User: What surface does this antibody Fv cover on its target, an archaeal sulfurtransferase of the TusA family?

Target: MVEVLDCKGMMCPMPIVQLAKKMRTMKVGDELELLSDDVGSREDVPSWCQRTGNQLVEAKESGGVFSYRIRKLK

Starting design: VH: EVQLVESGAEVVKPGASVKMSCKASGYDLEYYYTHWIKQTPGQGLEWIGAILPLLDRTSYTQKFKVKATLTSDKSSSTAYMQLSSLTSEDSAVYFCARLALNKHDPETYWGQGTSVTVSS VL: DIVMTQSPASLTVSLGQRATISCRASKSLLYKGNNFLHWYQQRPGQPPKLLIYLASNLASGVPARFNGSGSGTDFTLNIHPVEEEDAATYYCQHALEMPYTFGSGTKLEIK

Co-folded model of the target and the binder:
Amino acid sequence: MVEVLDCKGMMCPMPIVQLAKKMRTMKVGDELELLSDDVGSREDVPSWCQRTGNQLVEAKESGGVFSYRIRKLK
Amino acid sequence: EVQLVESGAEVVKPGASVKMSCKASGYDLEYYYTHWIKQTPGQGLEWIGAILPLLDRTSYTQKFKVKATLTSDKSSSTAYMQLSSLTSEDSAVYFCARLALNKHDPETYWGQGTSVTVSS
Amino acid sequence: DIVMTQSPASLTVSLGQRATISCRASKSLLYKGNNFLHWYQQRPGQPPKLLIYLASNLASGVPARFNGSGSGTDFTLNIHPVEEEDAATYYCQHALEMPYTFGSGTKLEIK
């Protein structure tokens, strides 16, 4: 189950705040796609995933938009 | 219903410290910045700083970096501000607030203010 | 720090007329299509109340006679028609990067 969390237009750290809030409502094993156009997310998203023990499955960039697919492990 | 309830008025002597509280209800304090704002009579609003418990992050206006210390307690849903080495210039009303940050969270909530009077 | 310059400091307006309040930022507040500028109303003895967020969006429960406009560094709050209940002090605030500084305030009086 992949849901899109659109955080374009948000500055760091707000995409991470939204990610954390959304993950709280998800079940272990669920995935989401986070969209951000803030370059700080390129460091913040992997760091948050590592710190919280969740999986960054994929990270892509196209046209100034970063897409992160994240799986809830905990 | 979202509410921020601040601690009561303080009358203190110069050189002392004061620690005021801001109890949040109706939401999880961990996921939101709690902002602190100073207002002196005849002067406007002055942003002091903010704390985001989720990321263990604090930020301060340079003027207040030594003067103010922001903390929070998740179990009591309470944010705190301590002001140190008080002078008469610190006499003011201090608000805590959850402020609008973006189009996804446009709501604001303010405490009623804590009055601090520094007198000799 | 971004300096917010607000004018006028005070304003007296007849009931039913237009009040216009200006706010200028020392740096552009435009980021990825949004202007990070907010307007607040503060009545005596009360905490501030949000009126306008992101330069032009009306906050919940705020009457349409409040209008925010502008982009980049120059912003305007218009109140038309002015009503008795609008007697208050108005502040702009940016939310681009911390510290989130305020303008000096504009006291609106109704005659």

Advisor: The site spans a methionine-rich loop and neighboring helices, where hydrophobic side chains lie among charged ones. The starting design has no reliable placement on the target. All structures here are modeled, and every verdict on binding is a prediction drawn from them rather than a measurement. Numbering runs sequentially along each chain, and binder residues are marked VH or VL.

User: The first step changes VH aspartate 28 to tyrosine, plus VL tyrosine 31 to glycine, lysine 32 to tyrosine and phenylalanine 36 to isoleucine. Say whether that raises predicted binding.

Advisor: It doesn't; it lowers it. These positions lie in CDR-H1 and CDR-L1, but neither design docks convincingly, so contacts can't explain the drop. The start remains the baseline, the best design so far.

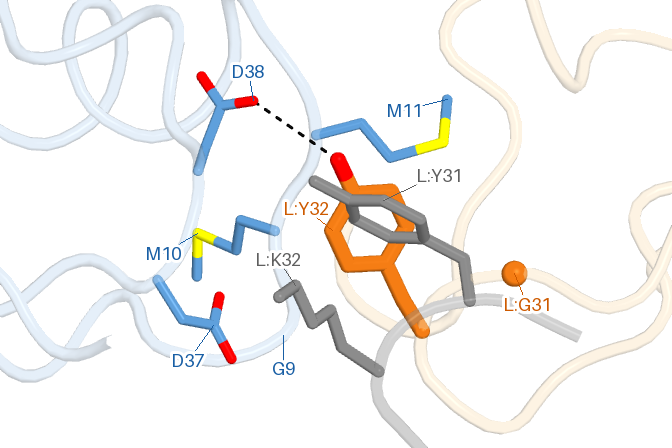
VL lysine 32 to tyrosine and tyrosine 31 to glycine, old side chains gray and new orange, with target Gly9, Met10, Met11, Asp37 and Asp38 in blue. The close-ups each come from a single predicted structure, whose polar contacts are dashed; the text follows the consensus of the predictions, so the two can differ.

User: Explain what VH leucine 52 to alanine with VL lysine 32 to glutamate does to binding.

Advisor: It is predicted to impair binding. One substitution trims a CDR-H2 side chain and the other reverses a charge, but without a dependable pose the cause stays open.

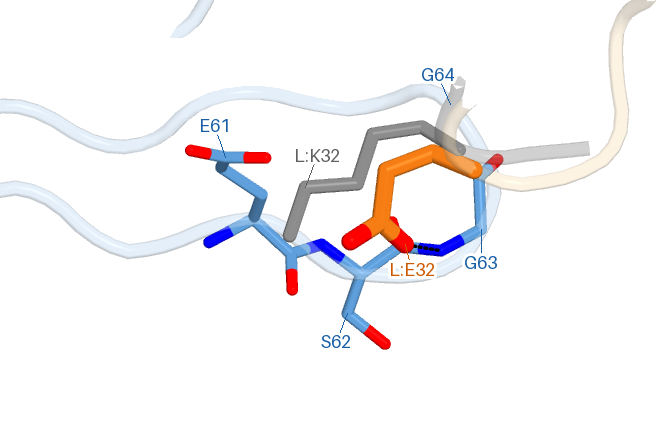
VL lysine 32 to glutamate, with target Glu61 through Gly64.

User: With VL lysine 32 to tyrosine alone, would you call the result a stronger or weaker binder?

Advisor: Weaker, by prediction. Lysine appears preferable to a neutral ring here, though the placement is too uncertain to say why.

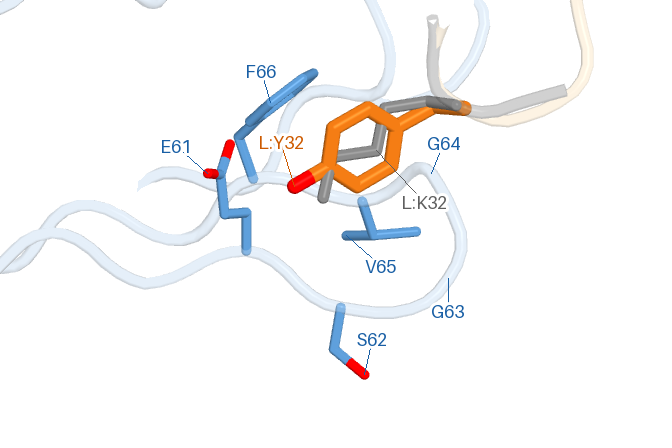
VL lysine 32 to tyrosine, with target Glu61 through Phe66.

User: Is the variant with VH leucine 52 to alanine and asparagine 102 to leucine a stronger binder?

Advisor: No, it's computed to be weaker. CDR-H2 loses hydrophobic bulk and CDR-H3 gains some, again with no trustworthy contacts to interpret. The baseline is still the start.

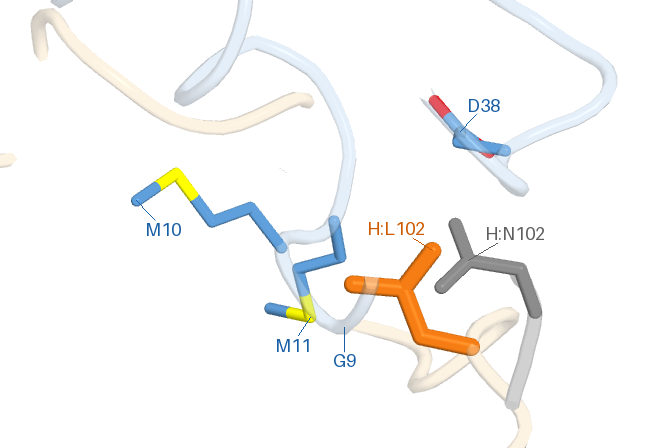
VH asparagine 102 to leucine, with target Gly9, Met10, Met11 and Asp38.

User: Is the variant with VH leucine 101 to threonine and VL tyrosine 31 to lysine stronger or weaker than the baseline?

Advisor: Stronger in the model, and it becomes the baseline. A credible pose now appears, in which VL Lys31 grazes target Met11 and VH Thr101, in CDR-H3, has no consistent partner. Such sparse contacts don't explain the gain, and neither substitution can take the credit alone.

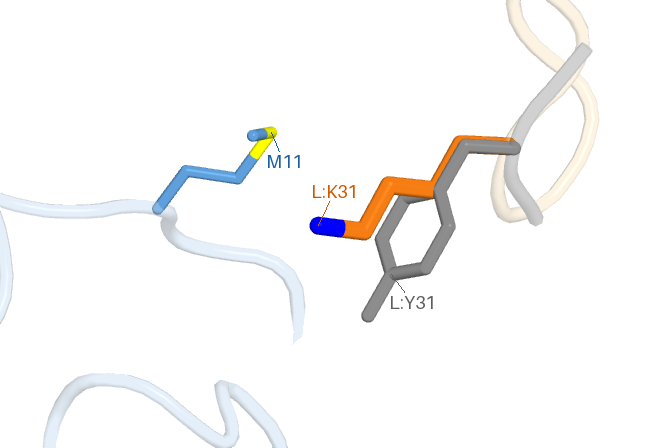
VL tyrosine 31 to lysine, with target Met11.

User: Say whether VH leucine 52 to phenylalanine raises predicted binding.

Advisor: It does, by a wide margin, and it is carried forward. The leucine rests against target Pro13, whereas the phenylalanine also reaches Ile16 and Val17. Elsewhere, VH Glu30 gains a salt bridge to target Arg24, VH Tyr31 meets target Lys21, and VH Leu54 meets target Ala20. The broad nonpolar ring probably fills this hydrophobic patch better, helping to seat the neighboring residues along the helix.

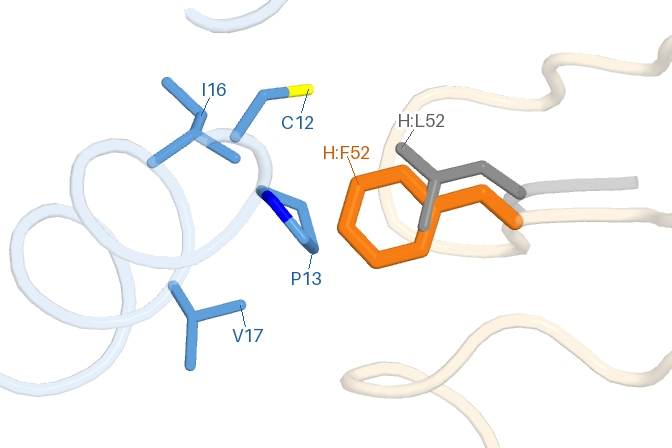
VH leucine 52 to phenylalanine, with target Cys12, Pro13, Ile16 and Val17.

User: Explain what VH proline 53 to alanine with VL lysine 31 to arginine does to binding.

Advisor: It impairs modeled binding, so neither is kept. Before and after, VH position 53 skims target Arg51 and VL position 31 lies against target Met11. Losing proline might loosen CDR-H2, but the contacts reveal no cause.

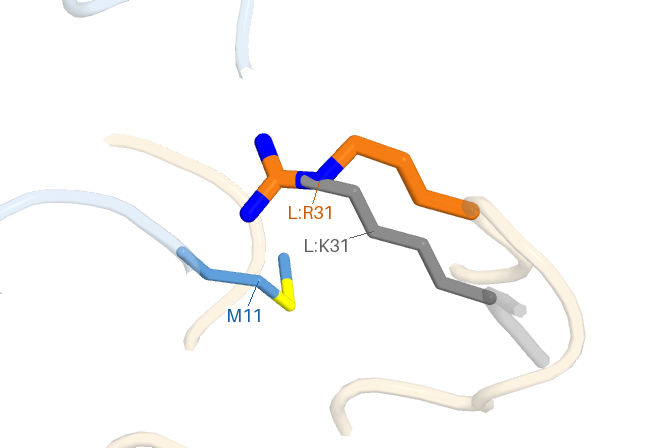
VL lysine 31 to arginine, with target Met11.

User: Given VH aspartate 105 to asparagine and VL asparagine 34 to glutamine, would you call the result stronger or weaker?

Advisor: Neither; predicted binding is comparable to before. The old residues have no stable contact, while VH Asn105 brushes target Met14 and VL Gln34 brushes target Met11. Such light touches seem to add little, and the baseline stands.

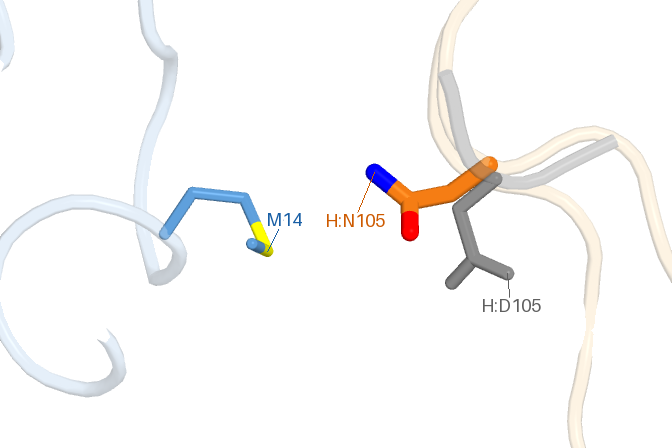
VH aspartate 105 to asparagine, with target Met14.

User: Does VL asparagine 34 to glutamine on its own make a stronger binder?

Advisor: No, it's expected to bind about as well and isn't adopted. Neither amide engages the target consistently. VH Lys74 is no longer close to the like-charged target Arg24, but that brings no evident benefit.

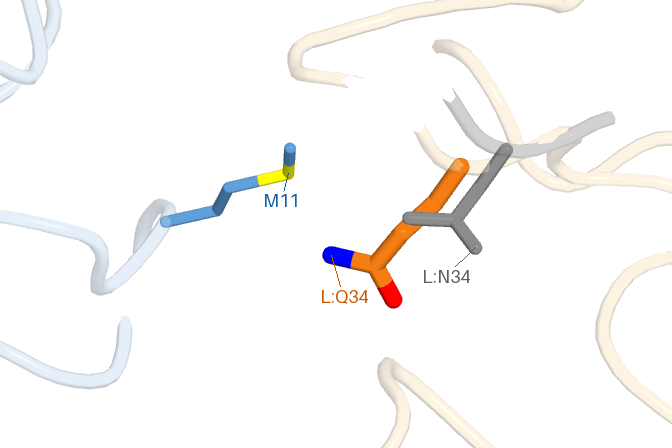
VL asparagine 34 to glutamine, with target Met11.

User: Take VH aspartate 28 to asparagine, phenylalanine 52 to lysine and leucine 54 to phenylalanine, with VL lysine 32 to phenylalanine. Is that stronger or weaker than the baseline?

Advisor: Far weaker, by prediction, and the pose is different. VH position 52 leaves its hydrophobic patch for salt bridges with target Glu43 and Asp44. VH Leu54 covers target Ile16, Val17, Ala20 and Trp48 and makes a backbone hydrogen bond to Arg51; its replacement sits against target Cys12, Pro13, Ile16 and Asp44.

VH position 28 loses its faint contact with target Arg24, and VL position 32 moves from the edge of target Asp37 to Val39, Arg42, Glu61 and Phe66. The new contacts apparently can't make up for the old packing, though no single substitution can be blamed.

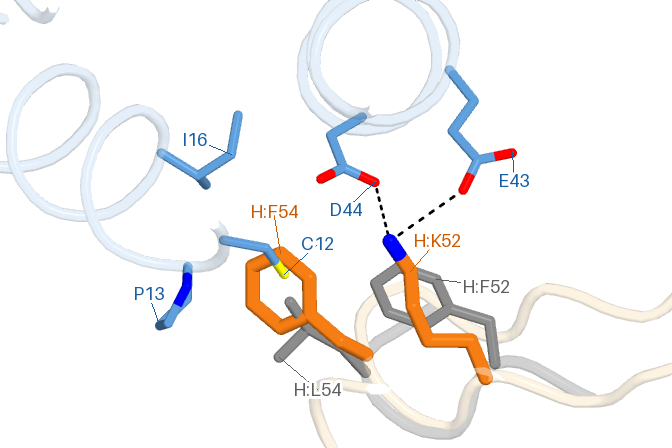
VH leucine 54 to phenylalanine and phenylalanine 52 to lysine, with target Cys12, Pro13, Ile16, Glu43 and Asp44.

User: Say whether VH leucine 55 to histidine raises predicted binding.

Advisor: It doesn't; it lowers it sharply. This CDR-H2 leucine nestles among target Ile16, Asp44, Ser47 and Trp48, and with histidine the binder has no reliable placement. A polar ring probably suits the space beside Ile16 and Trp48 poorly. Leucine stays.

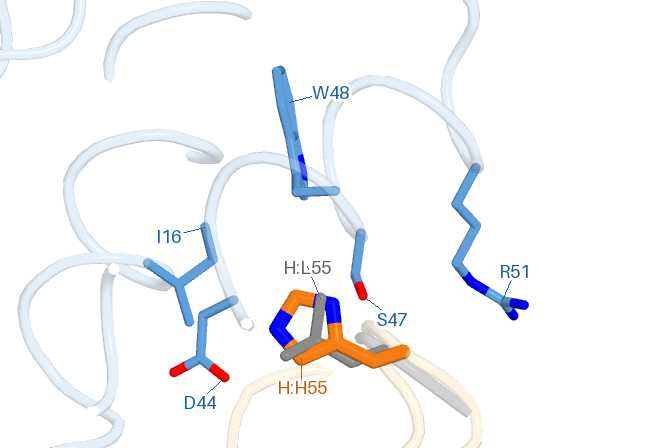
VH leucine 55 to histidine, with target Ile16, Asp44, Ser47, Trp48 and Arg51.

User: Explain what VL methionine 98 to phenylalanine does to binding.

Advisor: It leaves computed binding essentially unchanged, and the baseline holds. Neither side chain at this CDR-L3 position keeps contact with the target, which likely explains the indifference.

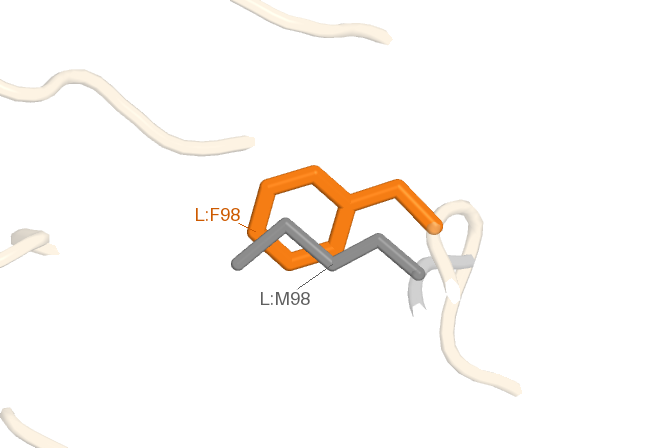
VL methionine 98 to phenylalanine, with no target residue near enough to draw.

User: With VH threonine 101 to lysine and VL asparagine 34 to glutamine, would you call the result stronger or weaker?

Advisor: Neither; it's predicted to be comparable, so the pair is set aside. Unlike threonine, VH Lys101 reaches target Pro13, but VL Lys31 loses its packing against target Met11, and VL position 34 remains unengaged. The gain and loss may cancel.

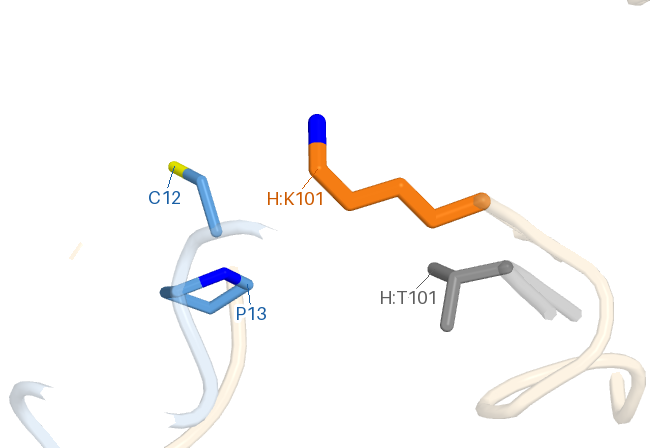
VH threonine 101 to lysine, with target Cys12 and Pro13.

User: Is the variant with VL asparagine 34 to glutamine and phenylalanine 36 to leucine a stronger binder?

Advisor: Yes, stronger in the model, and it becomes the baseline. VL Leu36 lies against target Met11 as the phenylalanine does, and VL Gln34 now joins it. VH His104 gains contact with target Met10, although VH Glu30 loses its salt bridge to target Arg24. Since the glutamine alone is neutral, the leucine seems to matter, by itself or in partnership. Its smaller size may let the methionine loop settle closer.

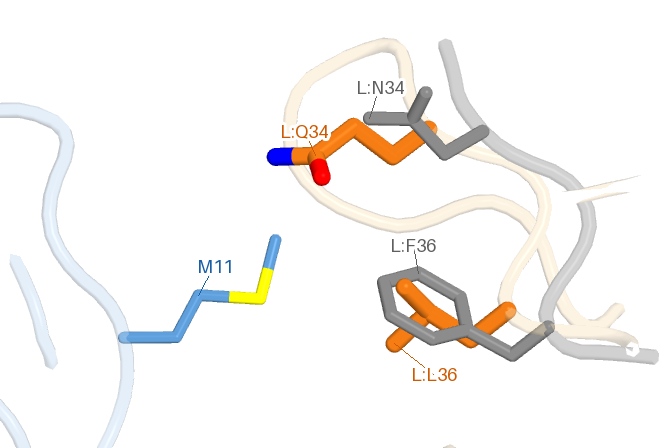
VL phenylalanine 36 to leucine and asparagine 34 to glutamine, with target Met11.

User: Is the variant with VH phenylalanine 52 to tyrosine and leucine 55 to phenylalanine stronger or weaker than the baseline?

Advisor: Weaker, as computed, so both are dropped. The pose shifts, and VH Tyr52 keeps target Pro13 but loses Ile16 and Val17. VH Phe55 retains target Asp44 and Trp48 while trading Ile16 for Ser47 and Arg51. VH Tyr31 moves from target Lys21 to Ile16, Ala20 and Trp48, while VH Tyr33 leaves target Pro13 and VH Leu54 leaves target Ile16. The added bulk may push CDR-H2 off its patch.

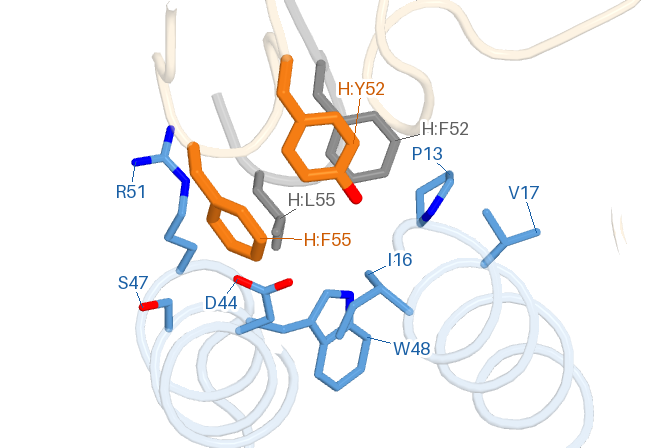
VH leucine 55 to phenylalanine and phenylalanine 52 to tyrosine, with target residues including Pro13, Ile16, Asp44 and Trp48.

User: This step changes VH tyrosine 31 to leucine, threonine 101 to lysine and asparagine 102 to serine, plus VL alanine 95 to serine. Say whether it raises predicted binding.

Advisor: It does, and all are kept. In CDR-H1, VH Tyr31 touches target Val17 and Lys21 and hydrogen-bonds to Arg24, whereas the leucine lies along Lys21 and Arg24. That may free the arginine for its new salt bridges with VH Asp28 and Glu30.

VH Lys101 gains target Met11 and Cys12, VH Ser102 preserves the asparagine's contact with Met11, and VL position 95, in CDR-L3, stays unengaged. VH Asp105 picks up target Met14, while VH Leu54 gives up target Val17. The credit belongs to the whole set.

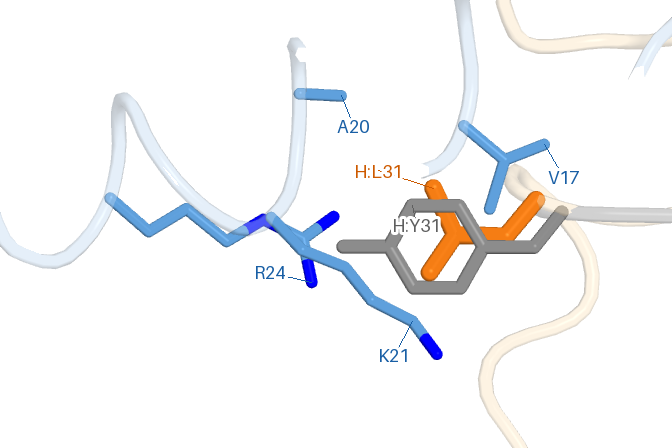
VH tyrosine 31 to leucine, with target Val17, Ala20, Lys21 and Arg24.

User: Which design is best overall?

Advisor: That one, with a confidently modeled interface and far better predicted binding than the start. It carries VH Leu31, Phe52, Lys101 and Ser102, and VL Lys31, Gln34, Leu36 and Ser95.

Final design: VH: EVQLVESGAEVVKPGASVKMSCKASGYDLELYYTHWIKQTPGQGLEWIGAIFPLLDRTSYTQKFKVKATLTSDKSSSTAYMQLSSLTSEDSAVYFCARLAKSKHDPETYWGQGTSVTVSS VL: DIVMTQSPASLTVSLGQRATISCRASKSLLKKGQNLLHWYQQRPGQPPKLLIYLASNLASGVPARFNGSGSGTDFTLNIHPVEEEDAATYYCQHSLEMPYTFGSGTKLEIK

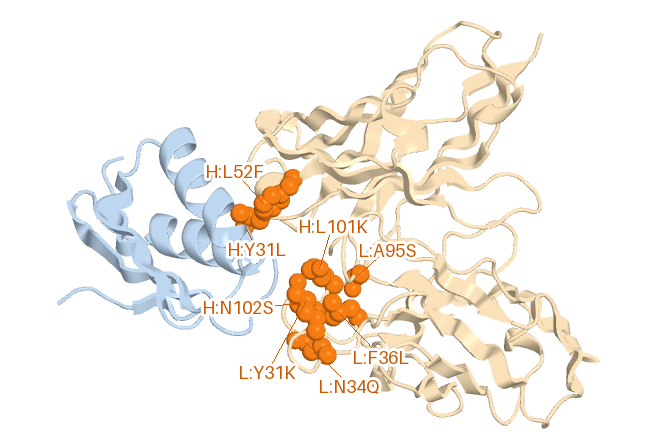
The whole final complex, target pale blue and binder pale orange, with side chains that differ from the start as orange spheres.

User: What does this target want from a binder?

Advisor: The predictions favor a closely fitted hydrophobic CDR-H2, with VH Phe52 over target Pro13, Ile16 and Val17, and VH Leu54 and Leu55 against target Ile16 and Trp48. Around target Met11, they favor the moderately sized VL Leu36 alongside flexible side chains such as VL Lys31, VL Gln34 and VH Lys101.

Complementary charges line the modeled rim, though most are not tested singly. VH Asp28 and Glu30 pair with target Arg24, VH Asp56 with target Arg51, VH Arg57 with target Asp44, and VL Lys32 with target Asp37.

The predictions argue against histidine at VH position 55 and against replacing VL Lys32. They also disfavor combinations that shrink or charge VH position 52, or enlarge both VH Phe52 and Leu55.